Interviewer: The target is a PIN domain-containing protein from unclassified Bacteroidota.

Target sequence: MKLLLDTQAFIWFSENDKSLSQKIKNEIEDTDNLIMVSIASLWEMTIKMGLGKLKLSCDIEKMIEKLYQNGFELLTILPDHLIKLSTLNLFHRNPFDRIIISQGLYENIRIISSDPIFDEYGVRRVWY

Starting binder: SKEEIKLFARAFIKIVAEAYEDELTEEELEKLVKKMEKFSEEEIKNNLLFGLKATEIYKESKQ

This is the structural model for those sequences.
Amino acid sequence: MKLLLDTQAFIWFSENDKSLSQKIKNEIEDTDNLIMVSIASLWEMTIKMGLGKLKLSCDIEKMIEKLYQNGFELLTILPDHLIKLSTLNLFHRNPFDRIIISQGLYENIRIISSDPIFDEYGVRRVWY
Amino acid sequence: SKEEIKLFARAFIKIVAEAYEDELTEEELEKLVKKMEKFSEEEIKNNLLFGLKATEIYKESKQ
Repeated sequence: MKLLLDTQAFIWFSENDKSLSQKIKNEIEDTDNLIMVSIASLWEMTIKMGLGKLKLSCDIEKMIEKLYQNGFELLTILPDHLIKLSTLNLFHRNPFDRIIISQGLYENIRIISSDPIFDEYGVRRVWY
Repeated sequence: SKEEIKLFARAFIKIVAEAYEDELTEEELEKLVKKMEKFSEEEIKNNLLFGLKATEIYKESKQ
């Protein structure tokens, strides 16, 4: 099964944060699942670190290494993702979340996210 | 193509502006988009680099 992590889920997994339940961690570690992380998440992390709004245990280059070491696939932004983005209602102010949501909707991929606002966009959110 | 580059440039600049809680006029957007149009299709496929450049161009316009 293809699963797209939102930015926060990627950070929590990479830092072994207990905010991810063992059940979610098992889904991410299940080798039958293809785990994806959007370019939008890396971009968001870079901006927030530069603004002092995000504190990570390592820099962005190391986070990219962890992404590949975990066997995650990096999802790039395609023209159709941007077209889908242009059709979304603005239920919240995070543009990087909305890119990830547009990718999940267009590609028909479930999104691992703790944020229930994702449900308002009609994505198939995974969180337990 | 030039249309694809413009599509990406407009979208990415708007995303950065929103991340900084800003709303650009069409005139402001067009000026920044033109600075992004020099990138090749190969550079657009490197989405992270393109996004970081859009961020840099936006920040420079606000000093």

Designer: All structures and binding outcomes here are computed, not measured.

Interviewer: If the binder carries E4R+E18F, does predicted binding suffer?

Designer: Yes, badly. Binder position 4 still touches target P79. F18 lies against target R93, N94 and P95, but cannot form the salt bridge E18 makes with target R98. Losing that charge pair may matter, though the two edits and shifts elsewhere cannot be separated.

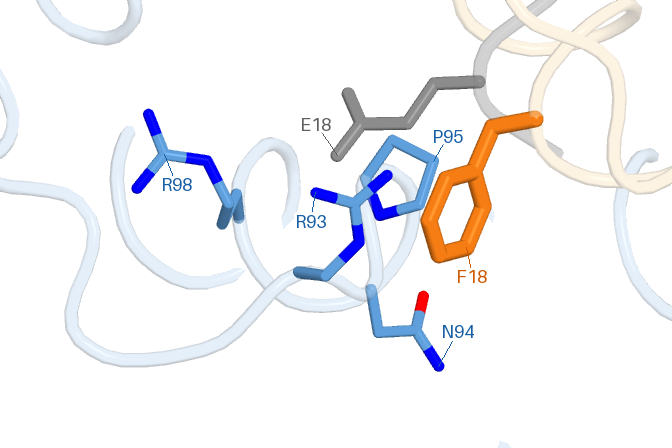
E18F beside target R93, N94, P95 and R98, with the old side chain gray, the new one orange and target residues blue. Throughout, dashed lines are the polar contacts of just the one model drawn; some don't hold up in repeat predictions, and the text doesn't count them.

Interviewer: Should the V16Q variant bind worse than the best design so far?

Designer: Yes, far worse in the prediction. V16, in the binder's first helix, rests against target W43, while glutamine cannot be placed with confidence. A longer, polar side chain probably fits poorly there.

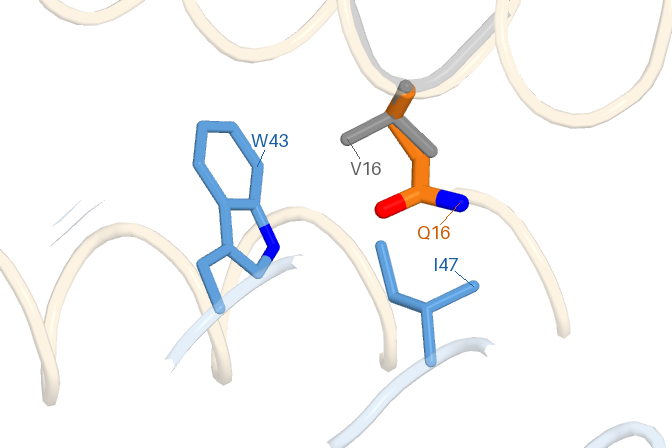
V16Q with target W43 and I47.

Interviewer: Is the target expected to be bound less tightly after E21L?

Designer: Yes, less tightly. E21, in a binder loop, only grazes target R93, and leucine finds no lasting contact. Binder E18 loses its bridge to target R98, and binder L48 leaves target I39, so the cost may be indirect.

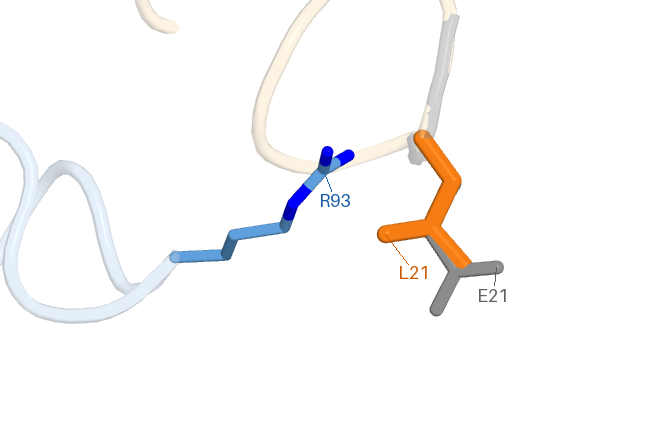
E21L with target R93.

Interviewer: Would F8A hurt predicted binding?

Designer: Yes, severely. Binder F8 covers a hydrophobic patch formed by target I77, L78, P79 and L82. Alanine just brushes L82, and binder L7 also slips off target P79. The ring appears to be an anchor.

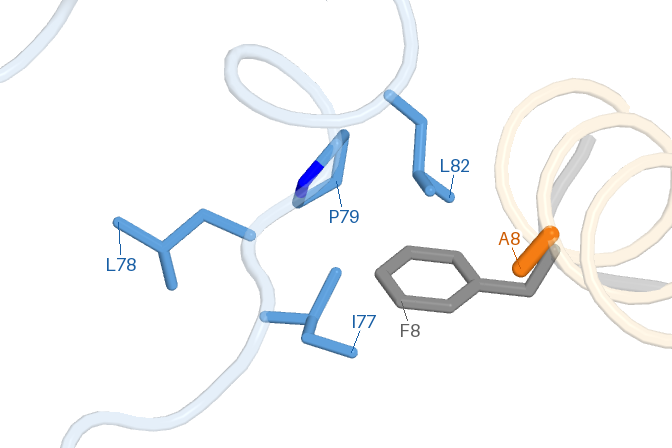
F8A with target I77, L78, P79 and L82.

Interviewer: Should T55S bind worse than the best design so far?

Designer: Yes, it is predicted to. T55, in the binder's fourth helix, hydrogen-bonds to target W43 and presses against target I47. Serine keeps the bond but loses I47, as does binder Y20. Threonine's methyl group seems to supply useful packing.

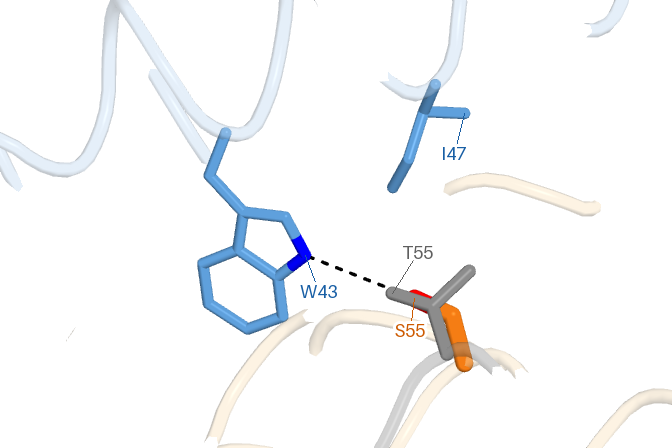
T55S with target W43 and I47.

Interviewer: Is the modelled grip looser after F12M?

Designer: Yes, looser. Binder F12 spans target W43, I77 and L82, whereas methionine keeps only W43. A flexible chain, though hydrophobic, apparently fills this space less well than a flat ring.

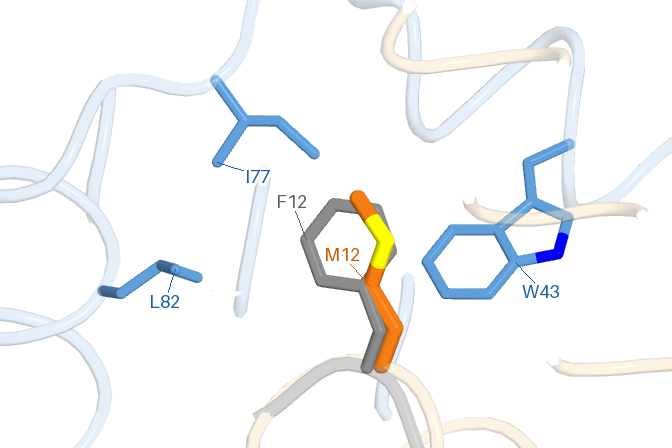
F12M with target W43, I77 and L82.

Interviewer: With V16A, does predicted binding suffer?

Designer: No, it actually improves, and this becomes the best design so far. Alanine has only a glancing contact with target W43, less than valine, so contacts alone don't explain the gain. Together with V16Q, it suggests a tight spot where a small residue lets the helix settle.

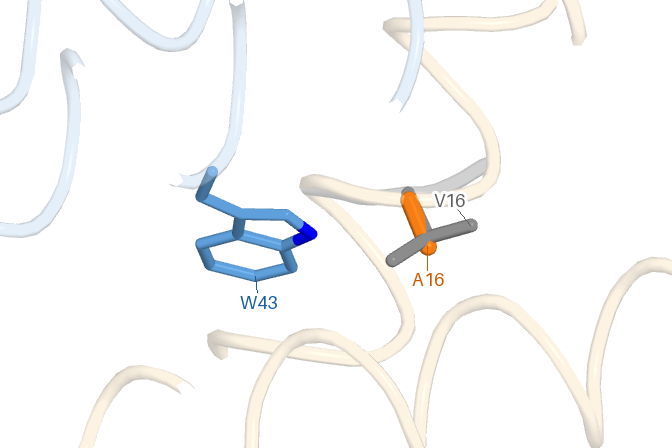
V16A with target W43.

Interviewer: Should F8E bind worse than that new best?

Designer: Yes, the prediction is much worse. Glutamate retains only target L82 and brings a charge to a nonpolar patch. Binder I15 also loses target P95, and binder E18 its salt bridge. As with alanine, losing the ring's broad coverage is the likely cause.

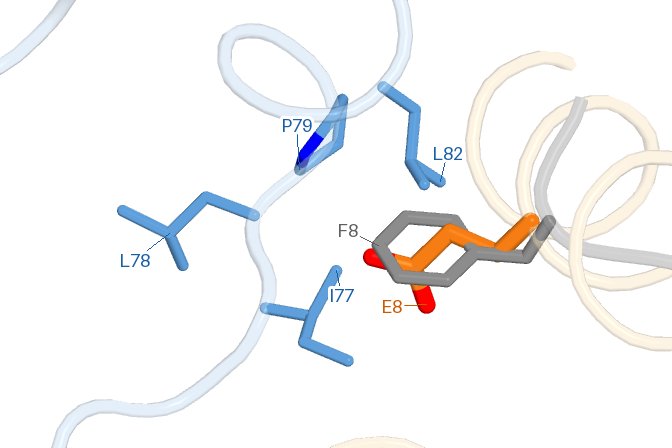
F8E with target I77, L78, P79 and L82.

Interviewer: Is the target expected to be held less tightly after E4L+I13V?

Designer: No, more tightly, so both edits join V16A in the best design so far. Binder L4 sits against target P79, as glutamate does, while binder position 13 has no consistent contact either way. Leucine plausibly suits the nonpolar proline ring better, but neither edit is tested alone.

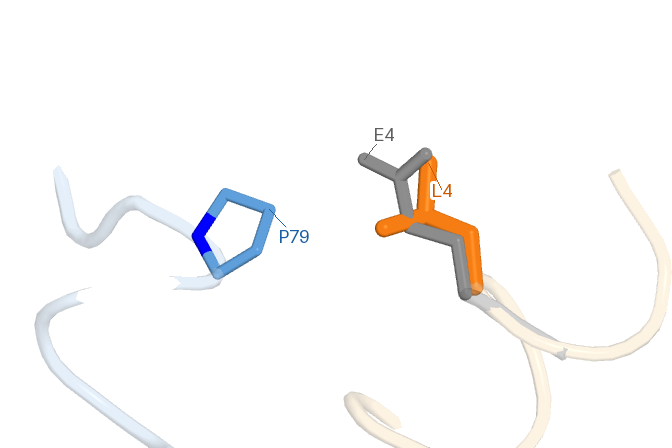
E4L with target P79.

Interviewer: Would V33A+G51A hurt predicted binding?

Designer: No, it holds about steady, and the pair is not kept. Position 33, in the binder's second helix, stays off the target. Binder G51 hydrogen-bonds through its backbone to target W43, and alanine packs against that residue instead. Meanwhile binder L48 loses W43, and binder I15 loses target P95 and F96. Gains and losses may cancel.

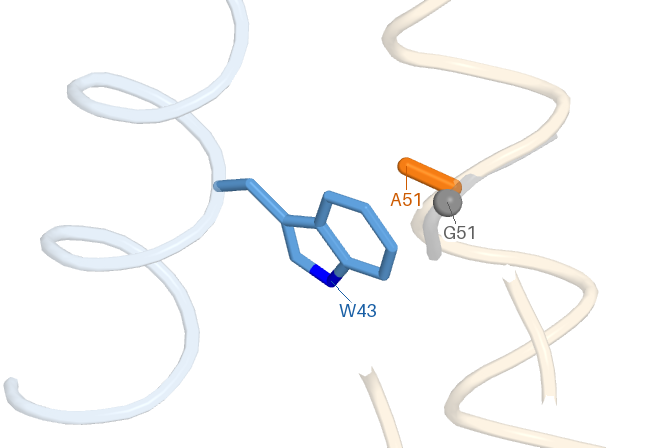
G51A with target W43.

Interviewer: Should L7F bind worse than the best design so far?

Designer: No, it is predicted to be about the same, so leucine stays. Binder F7 keeps target P79 and reaches L82 too, but binder L4 loses P79 and binder I15 loses target P95. The ring seems to redistribute packing without improving it.

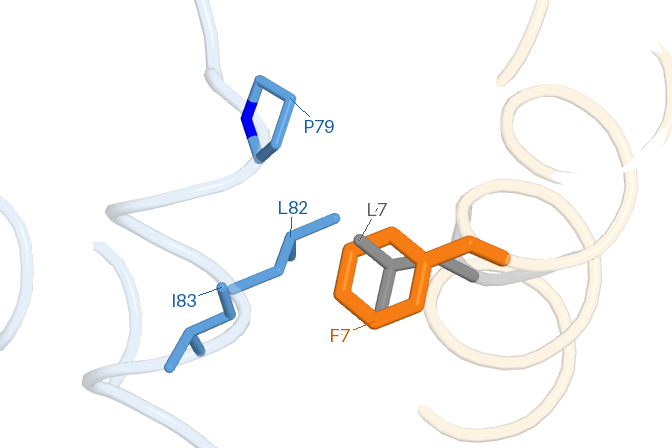
L7F with target P79, L82 and I83.

Interviewer: Is modelled binding less tight after N47S?

Designer: Yes, less tight. Binder N47 lies against target I39, T76 and I77, and hydrogen-bonds to the I77 backbone. Serine keeps only I39. It is probably too short to reach that loop backbone, where asparagine's amide finds a partner.

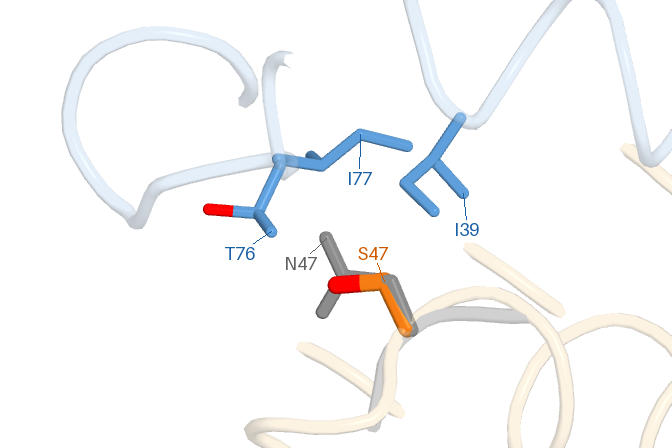
N47S with target I39, T76 and I77.

Interviewer: If the binder takes F12W+E21Y, does predicted binding suffer?

Designer: Yes, greatly. Binder W12 meets the same target residues as phenylalanine, W43, I77 and L82, and binder Y21 merely skims target R93. These contacts don't account for the drop. Tryptophan may be too bulky, but E21L also does harm, so either edit could be responsible.

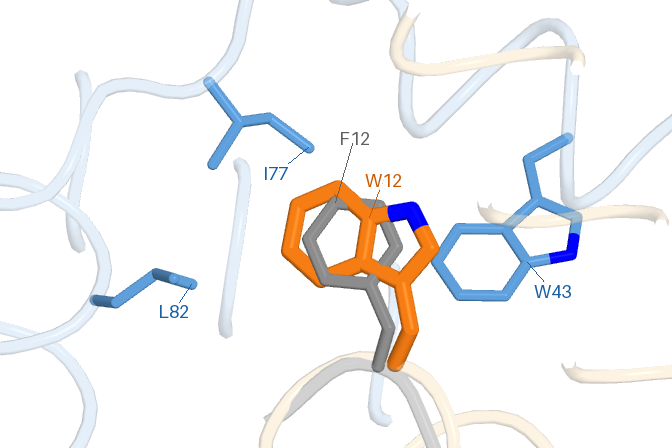
F12W with target W43, I77 and L82.

Interviewer: Should I15Y+G51F bind worse than the best design so far?

Designer: Yes, far worse by prediction. Binder I15 nestles among target W43, P95, F96 and I99, and tyrosine trades the last two for L85. Binder F51 contacts target I39, W43 and I77 but gives up the backbone hydrogen bond. Among other shifts, binder F12 loses target I77 and L82. The added rings may crowd out existing packing, though their effects cannot be separated.

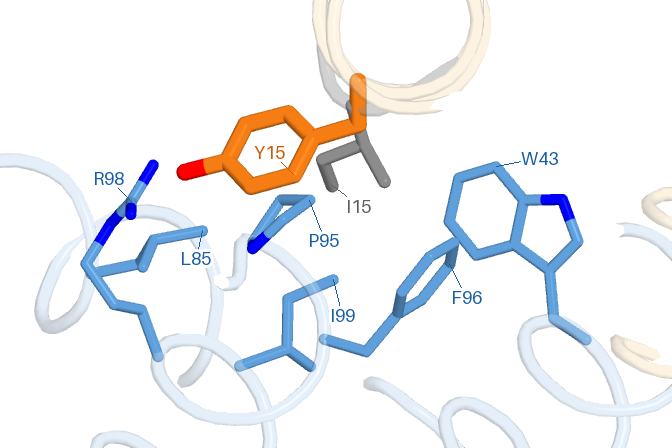
I15Y with target W43, L85, P95, F96, R98 and I99.

Interviewer: Is the target expected to be bound less tightly after L49Y?

Designer: No, about equally tightly, and the edit is not carried forward. Neither leucine nor tyrosine at binder position 49 keeps any contact with the target, which probably explains the indifference.

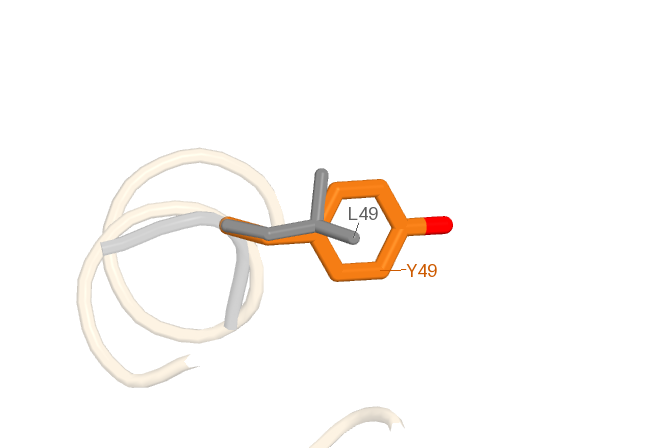
L49Y, with no target residue near enough to draw.

Interviewer: Would T55Q hurt predicted binding?

Designer: Yes, heavily. Glutamine still touches target I47 but loses the hydrogen bond to target W43, and binder Y20 again leaves I47. Serine keeps the bond and costs less, which suggests this position needs a short hydroxyl side chain, preferably with threonine's methyl.

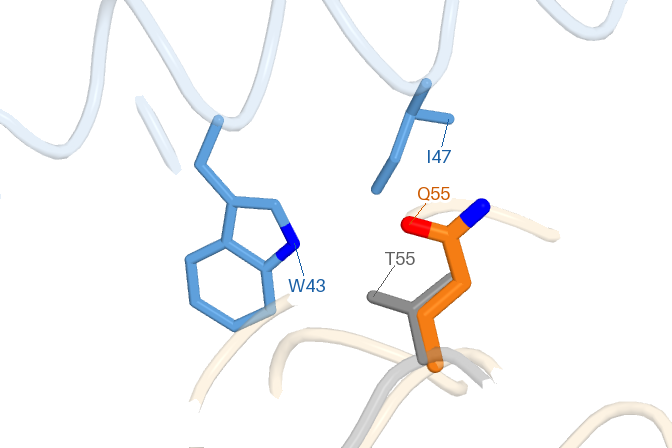
T55Q with target W43 and I47.

Interviewer: Which design comes out best overall?

Designer: The one with E4L+I13V+V16A. It is predicted to bind better than the start, and its interface is modelled with confidence.

Final binder: SKELIKLFARAFVKIAAEAYEDELTEEELEKLVKKMEKFSEEEIKNNLLFGLKATEIYKESKQ

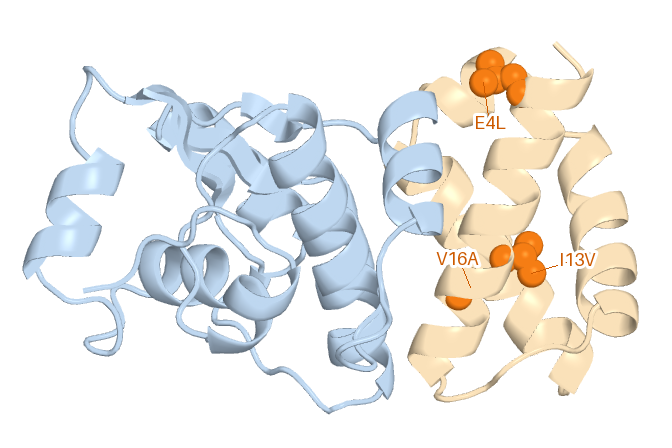
The whole final complex, with the target pale blue, the binder pale orange and side chains that differ from the start as orange spheres.

Interviewer: What does this target want from a binder?

Designer: The predictions favor a close, mostly hydrophobic fit from the binder's first and fourth helices. Binder F8 covers target I77, L78, P79 and L82, and binder F12 links that patch to target W43. Phenylalanine does best among the residues tried at both. Binder I15 reaches target P95, F96 and I99, while L4 and L7 meet target P79. Beside target W43, they favor a small alanine at binder position 16, and glycine or possibly alanine at 51.

They also favor precise polar partners: binder N47 for the target's I77 backbone, binder T55 for target W43 and I47, and probably binder E18 for target R98. Binder E21 is best left alone despite its scant contact.

They disfavor shrinking or charging binder position 8, glutamine at 16 or 55, and serine at 47 or 55. Adding aromatic bulk brings no predicted gain in any trial, even where it creates new contacts.